# Designing a minibinder for a Priestia Y Y Y domain protein

This site on a Y Y Y domain protein from Priestia posed a mixed chemical problem. A hydrophobic helical stretch had to be covered along with a face of strands and loops where tyrosines lay among charged and polar side chains. Tyrosine offers both a ring to lie against and a hydroxyl to hydrogen-bond with, so the best partner was not obvious. All structures and binding effects here came from computation rather than measurement.

Target sequence: MYKKMLIPILGISFIFAGCSADNTAAPEKQNKSQVEDNKSKSDAKIKNVTIENGKDNVLEVTAKATGKGVEYAYYVYKGEDIVKKVYYTSNTSFKYKAKEPGEYKVTVFVQDNTGKRISKDTDTVTIN

Starting binder, 67 residues: SLDEEAERVARRAVERYPSPEAFMRALRVILAGFSSSEAEERRSAYDMVFHDVLMERRRRGGSSSSQ

In the starting model, the binder's third helix lay across target Y75, Y87 and Y88, with salt bridges from binder R43 to target E71 and from binder D52 to target R117. Its first two helices met target I12, I15 and F16. Every mutation below was made in the binder and judged against the running best.

## E40R

With E40R in place, the binder plausibly bound the target less well. Neither side chain at this third-helix position held a steady target contact, so the effect was probably indirect. The binder shifted, and its D47 gained a hydrogen bond to target Q111, but contacts with target T114, Y87 and Y88 were lost.

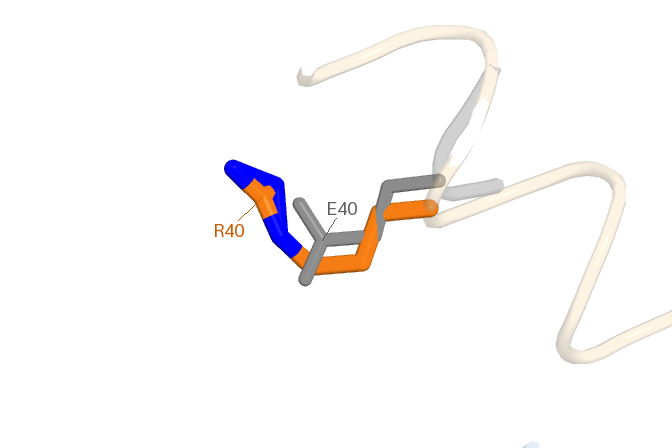
E40R, with the old binder laid onto the new pose, the old side chain gray and the new one orange; target residues, blue in these close-ups, are too distant to appear here. Dashes in these pictures mark polar contacts in a single prediction; only those that persist from model to model count as bonds in the text.

## M48Q

M48Q was predicted to be roughly affinity-neutral. Binder M48, in the third helix, nestled among target A73, Y75, Y87, Y88, F109 and R117. In a shifted pose, glutamine kept most of that contact and added hydrogen bonds to target Y75, Y88 and R117. These may only have repaid the cost of stripping water from an amide. The starting design remained the running best.

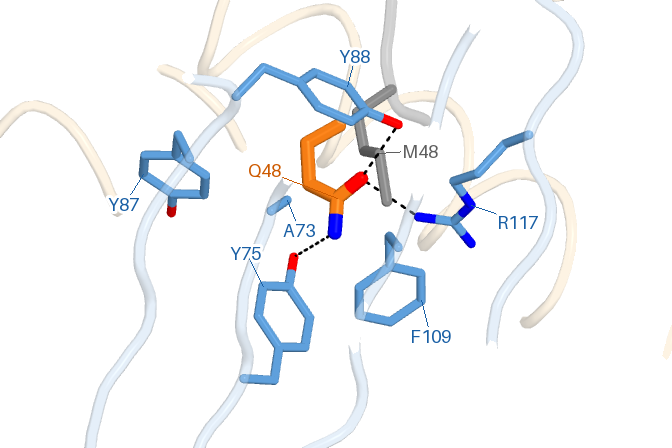
M48Q among target A73, Y75, Y87, Y88, F109 and R117.

## M48Q and H51W

The complex bearing M48Q and H51W was likely far looser than that of the running best. Binder H51 had rested against target R117, one turn beyond position 48, and the variant could not be placed reliably. Since M48Q alone had been tolerated, the bulky tryptophan was the likely cause.

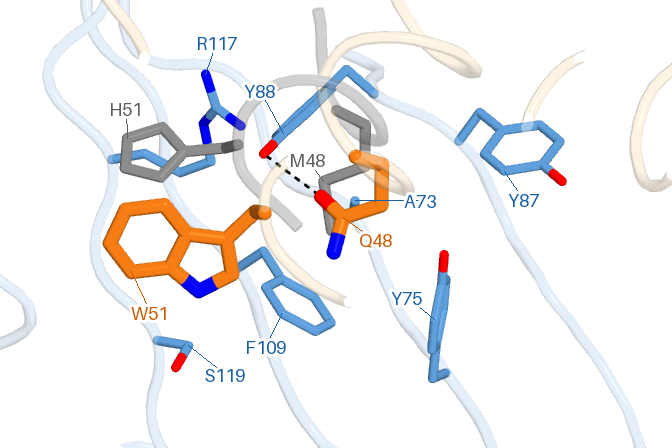
M48Q and H51W, with target Y75, Y87, Y88, F109, R117 and S119.

## M24F

With M24F, the running best was outperformed in predicted binding. Binder M24, in the second helix, had reached only target G115. Phenylalanine spread across target Q111, N113, T114 and G115, and binder D47 also came against target Q111. A broad, rigid ring plausibly suited this turn, where glycine leaves the backbone accessible. This variant became the running best.

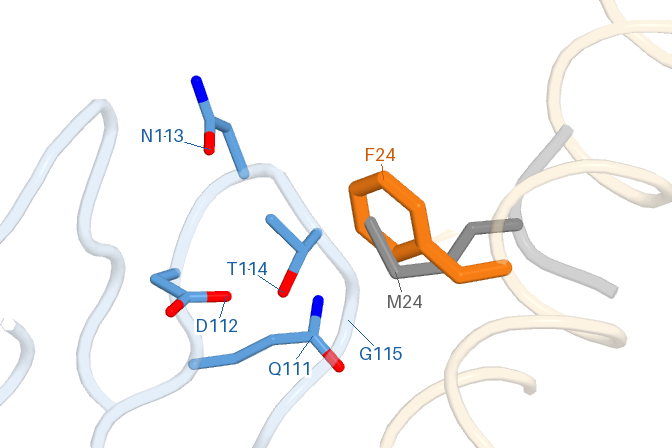
M24F beside target Q111, D112, N113, T114 and G115.

## A45I and M48Q

Carrying A45I and M48Q, the binder plausibly bound much worse. Binder A45 had sat against target Y87, beside the tyrosine cluster around position 48, and no dependable complex emerged after the change. A branched side chain might have crowded that ring, but the pair did not separate the two mutations.

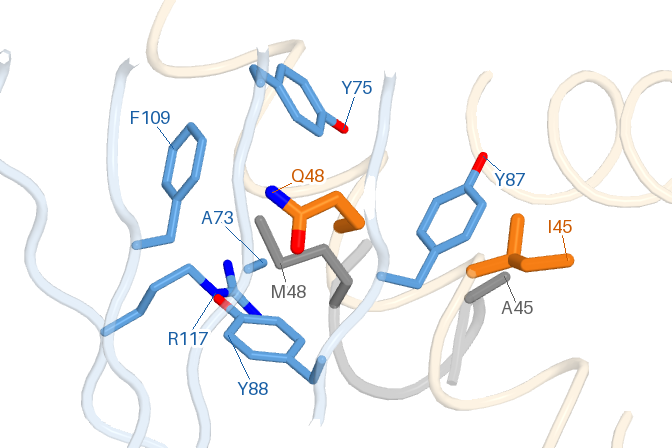
A45I and M48Q, with target Y75, Y87, Y88, F109 and R117.

## M48Q again

On the design containing F24, M48Q alone was predicted to reduce affinity sharply. Methionine's contacts with the target tyrosines gave way to an uncertain placement. The contacts did not explain why a previously neutral mutation now cost so much, but the result meant that A45I need not have caused the preceding loss.

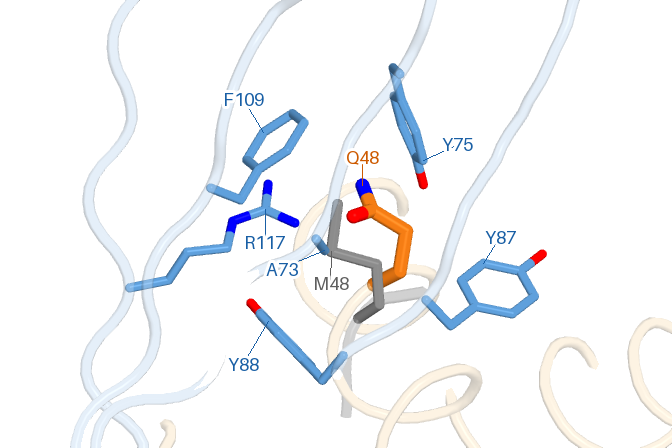
M48Q laid onto the earlier design's pose, among target A73, Y75, Y87, Y88, F109 and R117.

## L27Y

The complex with L27Y was likely much looser than that of the running best. Binder L27, in the second helix, had only grazed target I15, and the tyrosine variant found no convincing position. A larger ring with a polar tip may have fitted poorly by the hydrophobic target helix, or disturbed the binder's own fold.

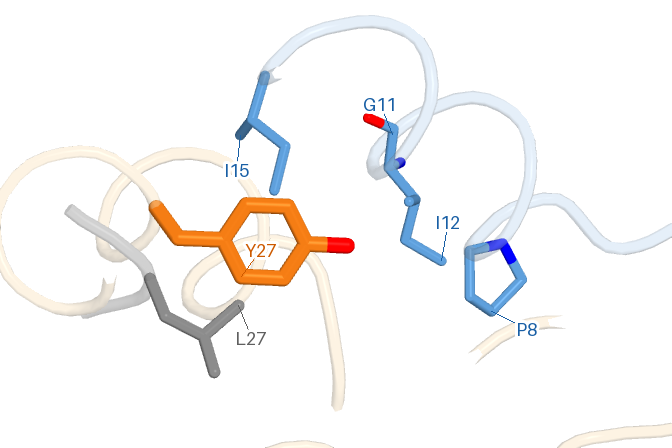
L27Y laid onto the earlier design's pose, near target P8, G11, I12 and I15.

## M48Q and H51W again

When M48Q and H51W were added to the F24 design, the running best remained by far the better predicted binder. Binder Q48 hydrogen-bonded to target Y75 and Y88, and W51 lay against target F109 and R117. However, position 48 lost its backbone hydrogen bond to target R117, and the shifted binder gave up contacts at target Y87, P8 and Q111. The local gains apparently did not cover those losses.

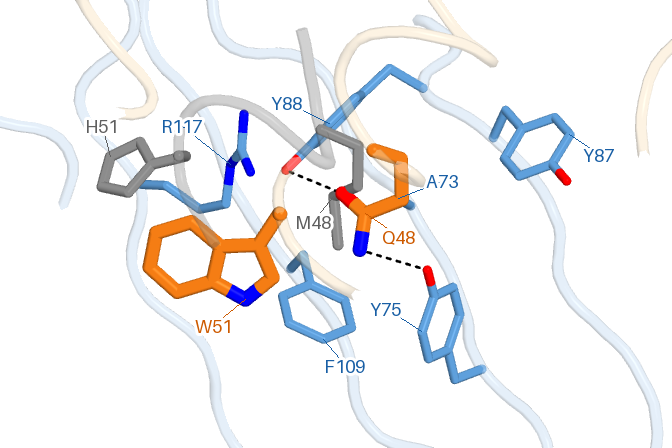
M48Q and H51W amid target Y75, Y87, Y88, F109 and R117.

## A45R

With A45R, the binder plausibly bound far more weakly. Alanine's methyl group had touched target Y87, whereas the arginine variant yielded no trustworthy arrangement. Arginine can stack on tyrosine, but this result, like the one involving isoleucine, was consistent with there being little room.

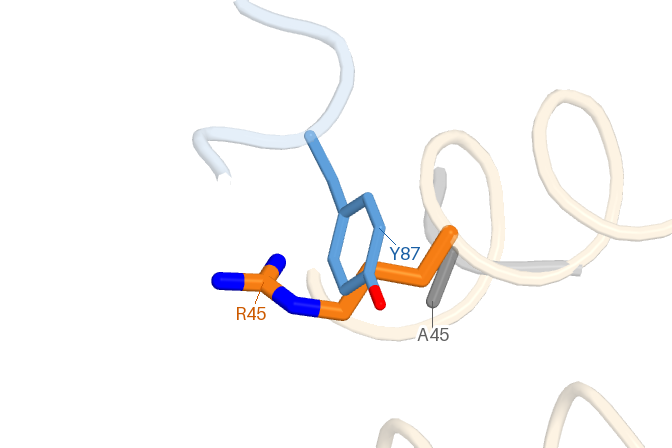
A45R laid onto the earlier design's pose, next to target Y87.

## Y17F and M48Q

Together, Y17F and M48Q were predicted to enhance affinity. Binder position 17, in a loop, only brushed target I15 with either ring. In a shifted pose, Q48 hydrogen-bonded to target Y75, Y88 and R117, and binder H51 gained a hydrogen bond to the backbone of target G115. Contacts from binder R12 to target F16 and binder R42 to target P8 disappeared.

Because M48Q alone had fared badly on the same design, removing the hydroxyl at position 17 appeared to make glutamine favorable, although the contacts did not show how. Y17F was never tried alone. Both mutations joined M24F in the running best.

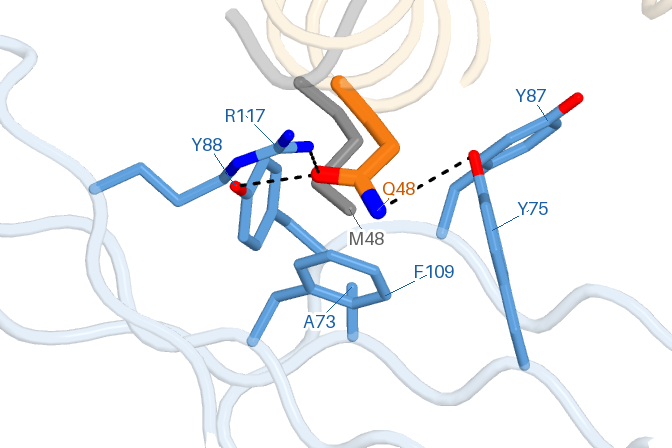
M48Q among target A73, Y75, Y87, Y88, F109 and R117.

## F23M and I30V

The complex bearing F23M and I30V was likely far looser, and its geometry was unresolved. In the second helix, binder I30 had covered target I12 and I15, while F23 had no persistent target contact in the running best. Valine may have thinned that hydrophobic cover, or methionine may have weakened the binder's core.

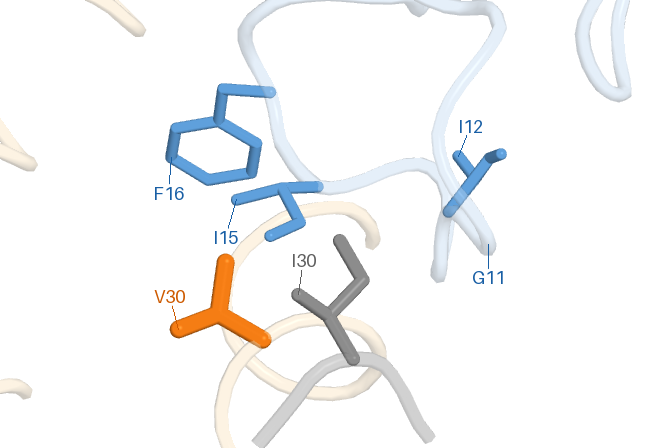
I30V near target G11, I12, I15 and F16.

## V29I

With V29I, the running best stayed well ahead in predicted binding. Neither residue at this second-helix position engaged the target steadily. Yet the binder moved, and its R43 lost the salt bridge to target E71. The added carbon may have altered how the binder's helices fitted together.

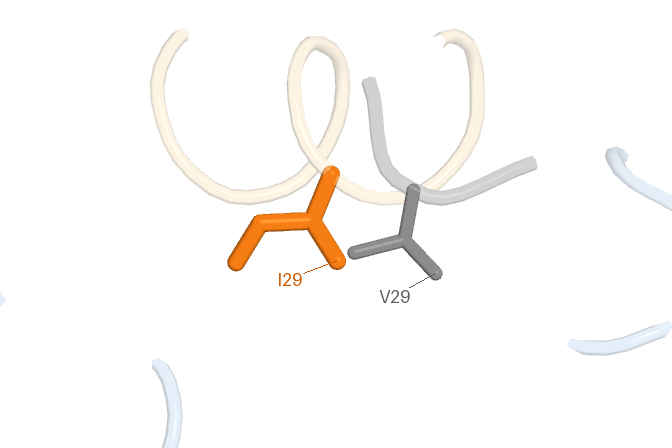
V29I, with no target residue near enough to be drawn.

## S44L and Y46F

With S44L and Y46F, the binder plausibly bound much worse, and no clear docking position emerged. In the third helix, binder S44 had tucked against target Y87 and Y88 and hydrogen-bonded to the latter's backbone, while binder Y46 met target I12. Leucine adds bulk and has no hydroxyl to donate such a bond, but the aromatic change could also have contributed.

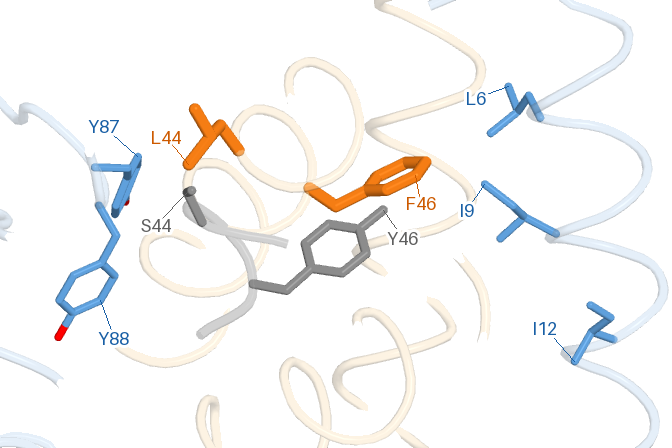
S44L and Y46F, with target L6, I9, I12, Y87 and Y88.

## H51W

H51W by itself was predicted to lower affinity greatly. Tryptophan reached target F109 and kept contact with target R117, but lost histidine's hydrogen bond to the target G115 backbone. As the binder shifted, its D47 gained a backbone hydrogen bond to target R117, while its D52 lost the salt bridge there and its S44 left target Y87. The larger ring seemed to displace its neighbors, consistent with both earlier W51 variants.

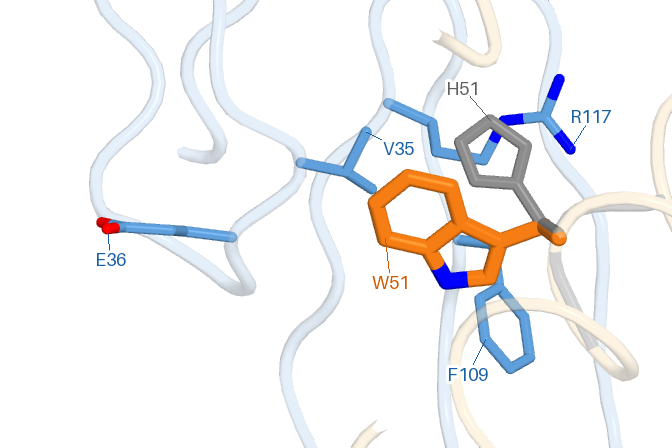
H51W, with the old binder laid onto the new pose, near target V35, E36, F109 and R117.

## R42Y and S44E

The complex with R42Y and S44E was likely much looser and could not be modelled with assurance. Binder R42 had merely skimmed target I7, whereas S44 had donated a hydrogen bond to the target Y88 backbone. Charged glutamate cannot donate that bond and might be repelled by target E71, though the tyrosine's share remained unknown.

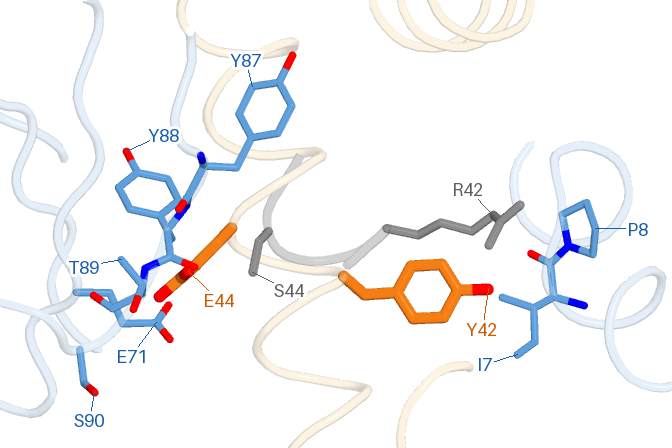
R42Y and S44E laid onto the earlier design's pose, near target I7, P8, E71, Y87 and Y88.

## L2D and R8Q

Against L2D and R8Q, the running best was predicted to be much the stronger binder, and the variant's placement was doubtful. In the first helix, binder L2 had leaned on target Y87, while R8 had no lasting target contact. A carboxylate is a poor substitute for leucine against a ring, but losing arginine could also have destabilized the helix.

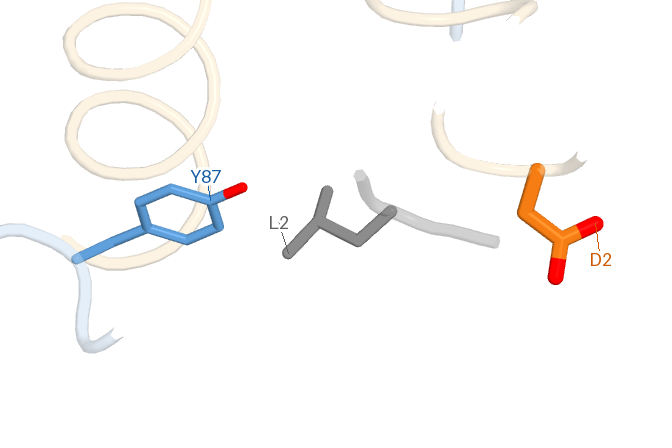
L2D laid onto the earlier design's pose, beside target Y87.

## The resulting design

The best design overall carried Y17F, M24F and M48Q. It was predicted to bind far better than the start, with a confidently modelled interface.

Final binder: SLDEEAERVARRAVERFPSPEAFFRALRVILAGFSSSEAEERRSAYDQVFHDVLMERRRRGGSSSSQ

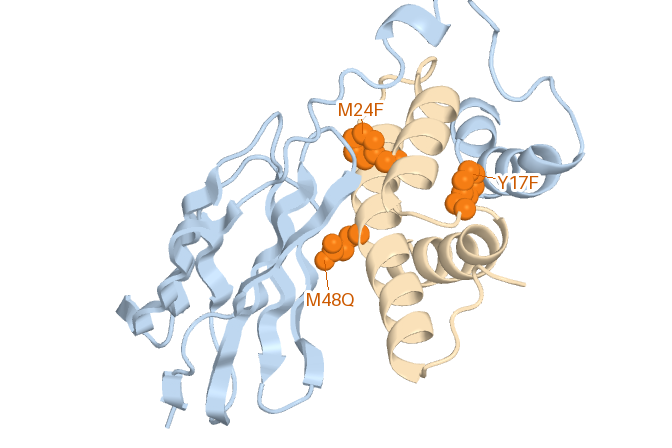
The final complex, with the target pale blue, the binder pale orange and the side chains changed by Y17F, M24F and M48Q as orange spheres.

## What this target wants from a binder

The predictions favored a third helix seated closely on target Y75, Y87 and Y88. That meant a small alanine at binder position 45 and probably a small hydrogen-bond donor at 44, although serine was only replaced alongside other mutations. Position 48 took methionine or glutamine, with glutamine's hydrogen bonds accompanying a gain only when F17 was present. Position 51 favored histidine, flanked in the model by salt bridges from binder R43 to target E71 and binder D52 to target R117.

Elsewhere, the predictions favored phenylalanine at binder position 24, over the target's Q111–G115 turn. The best design also kept binder I30 and Y46 against the hydrophobic target helix and L2 against target Y87, though none was tested alone. The changes to avoid were extra bulk at binder positions 27, 29, 45 and 51, and arginine at 40. Even residues off the interface could move the modelled complex, so each mutation needed judging in the design that would carry it.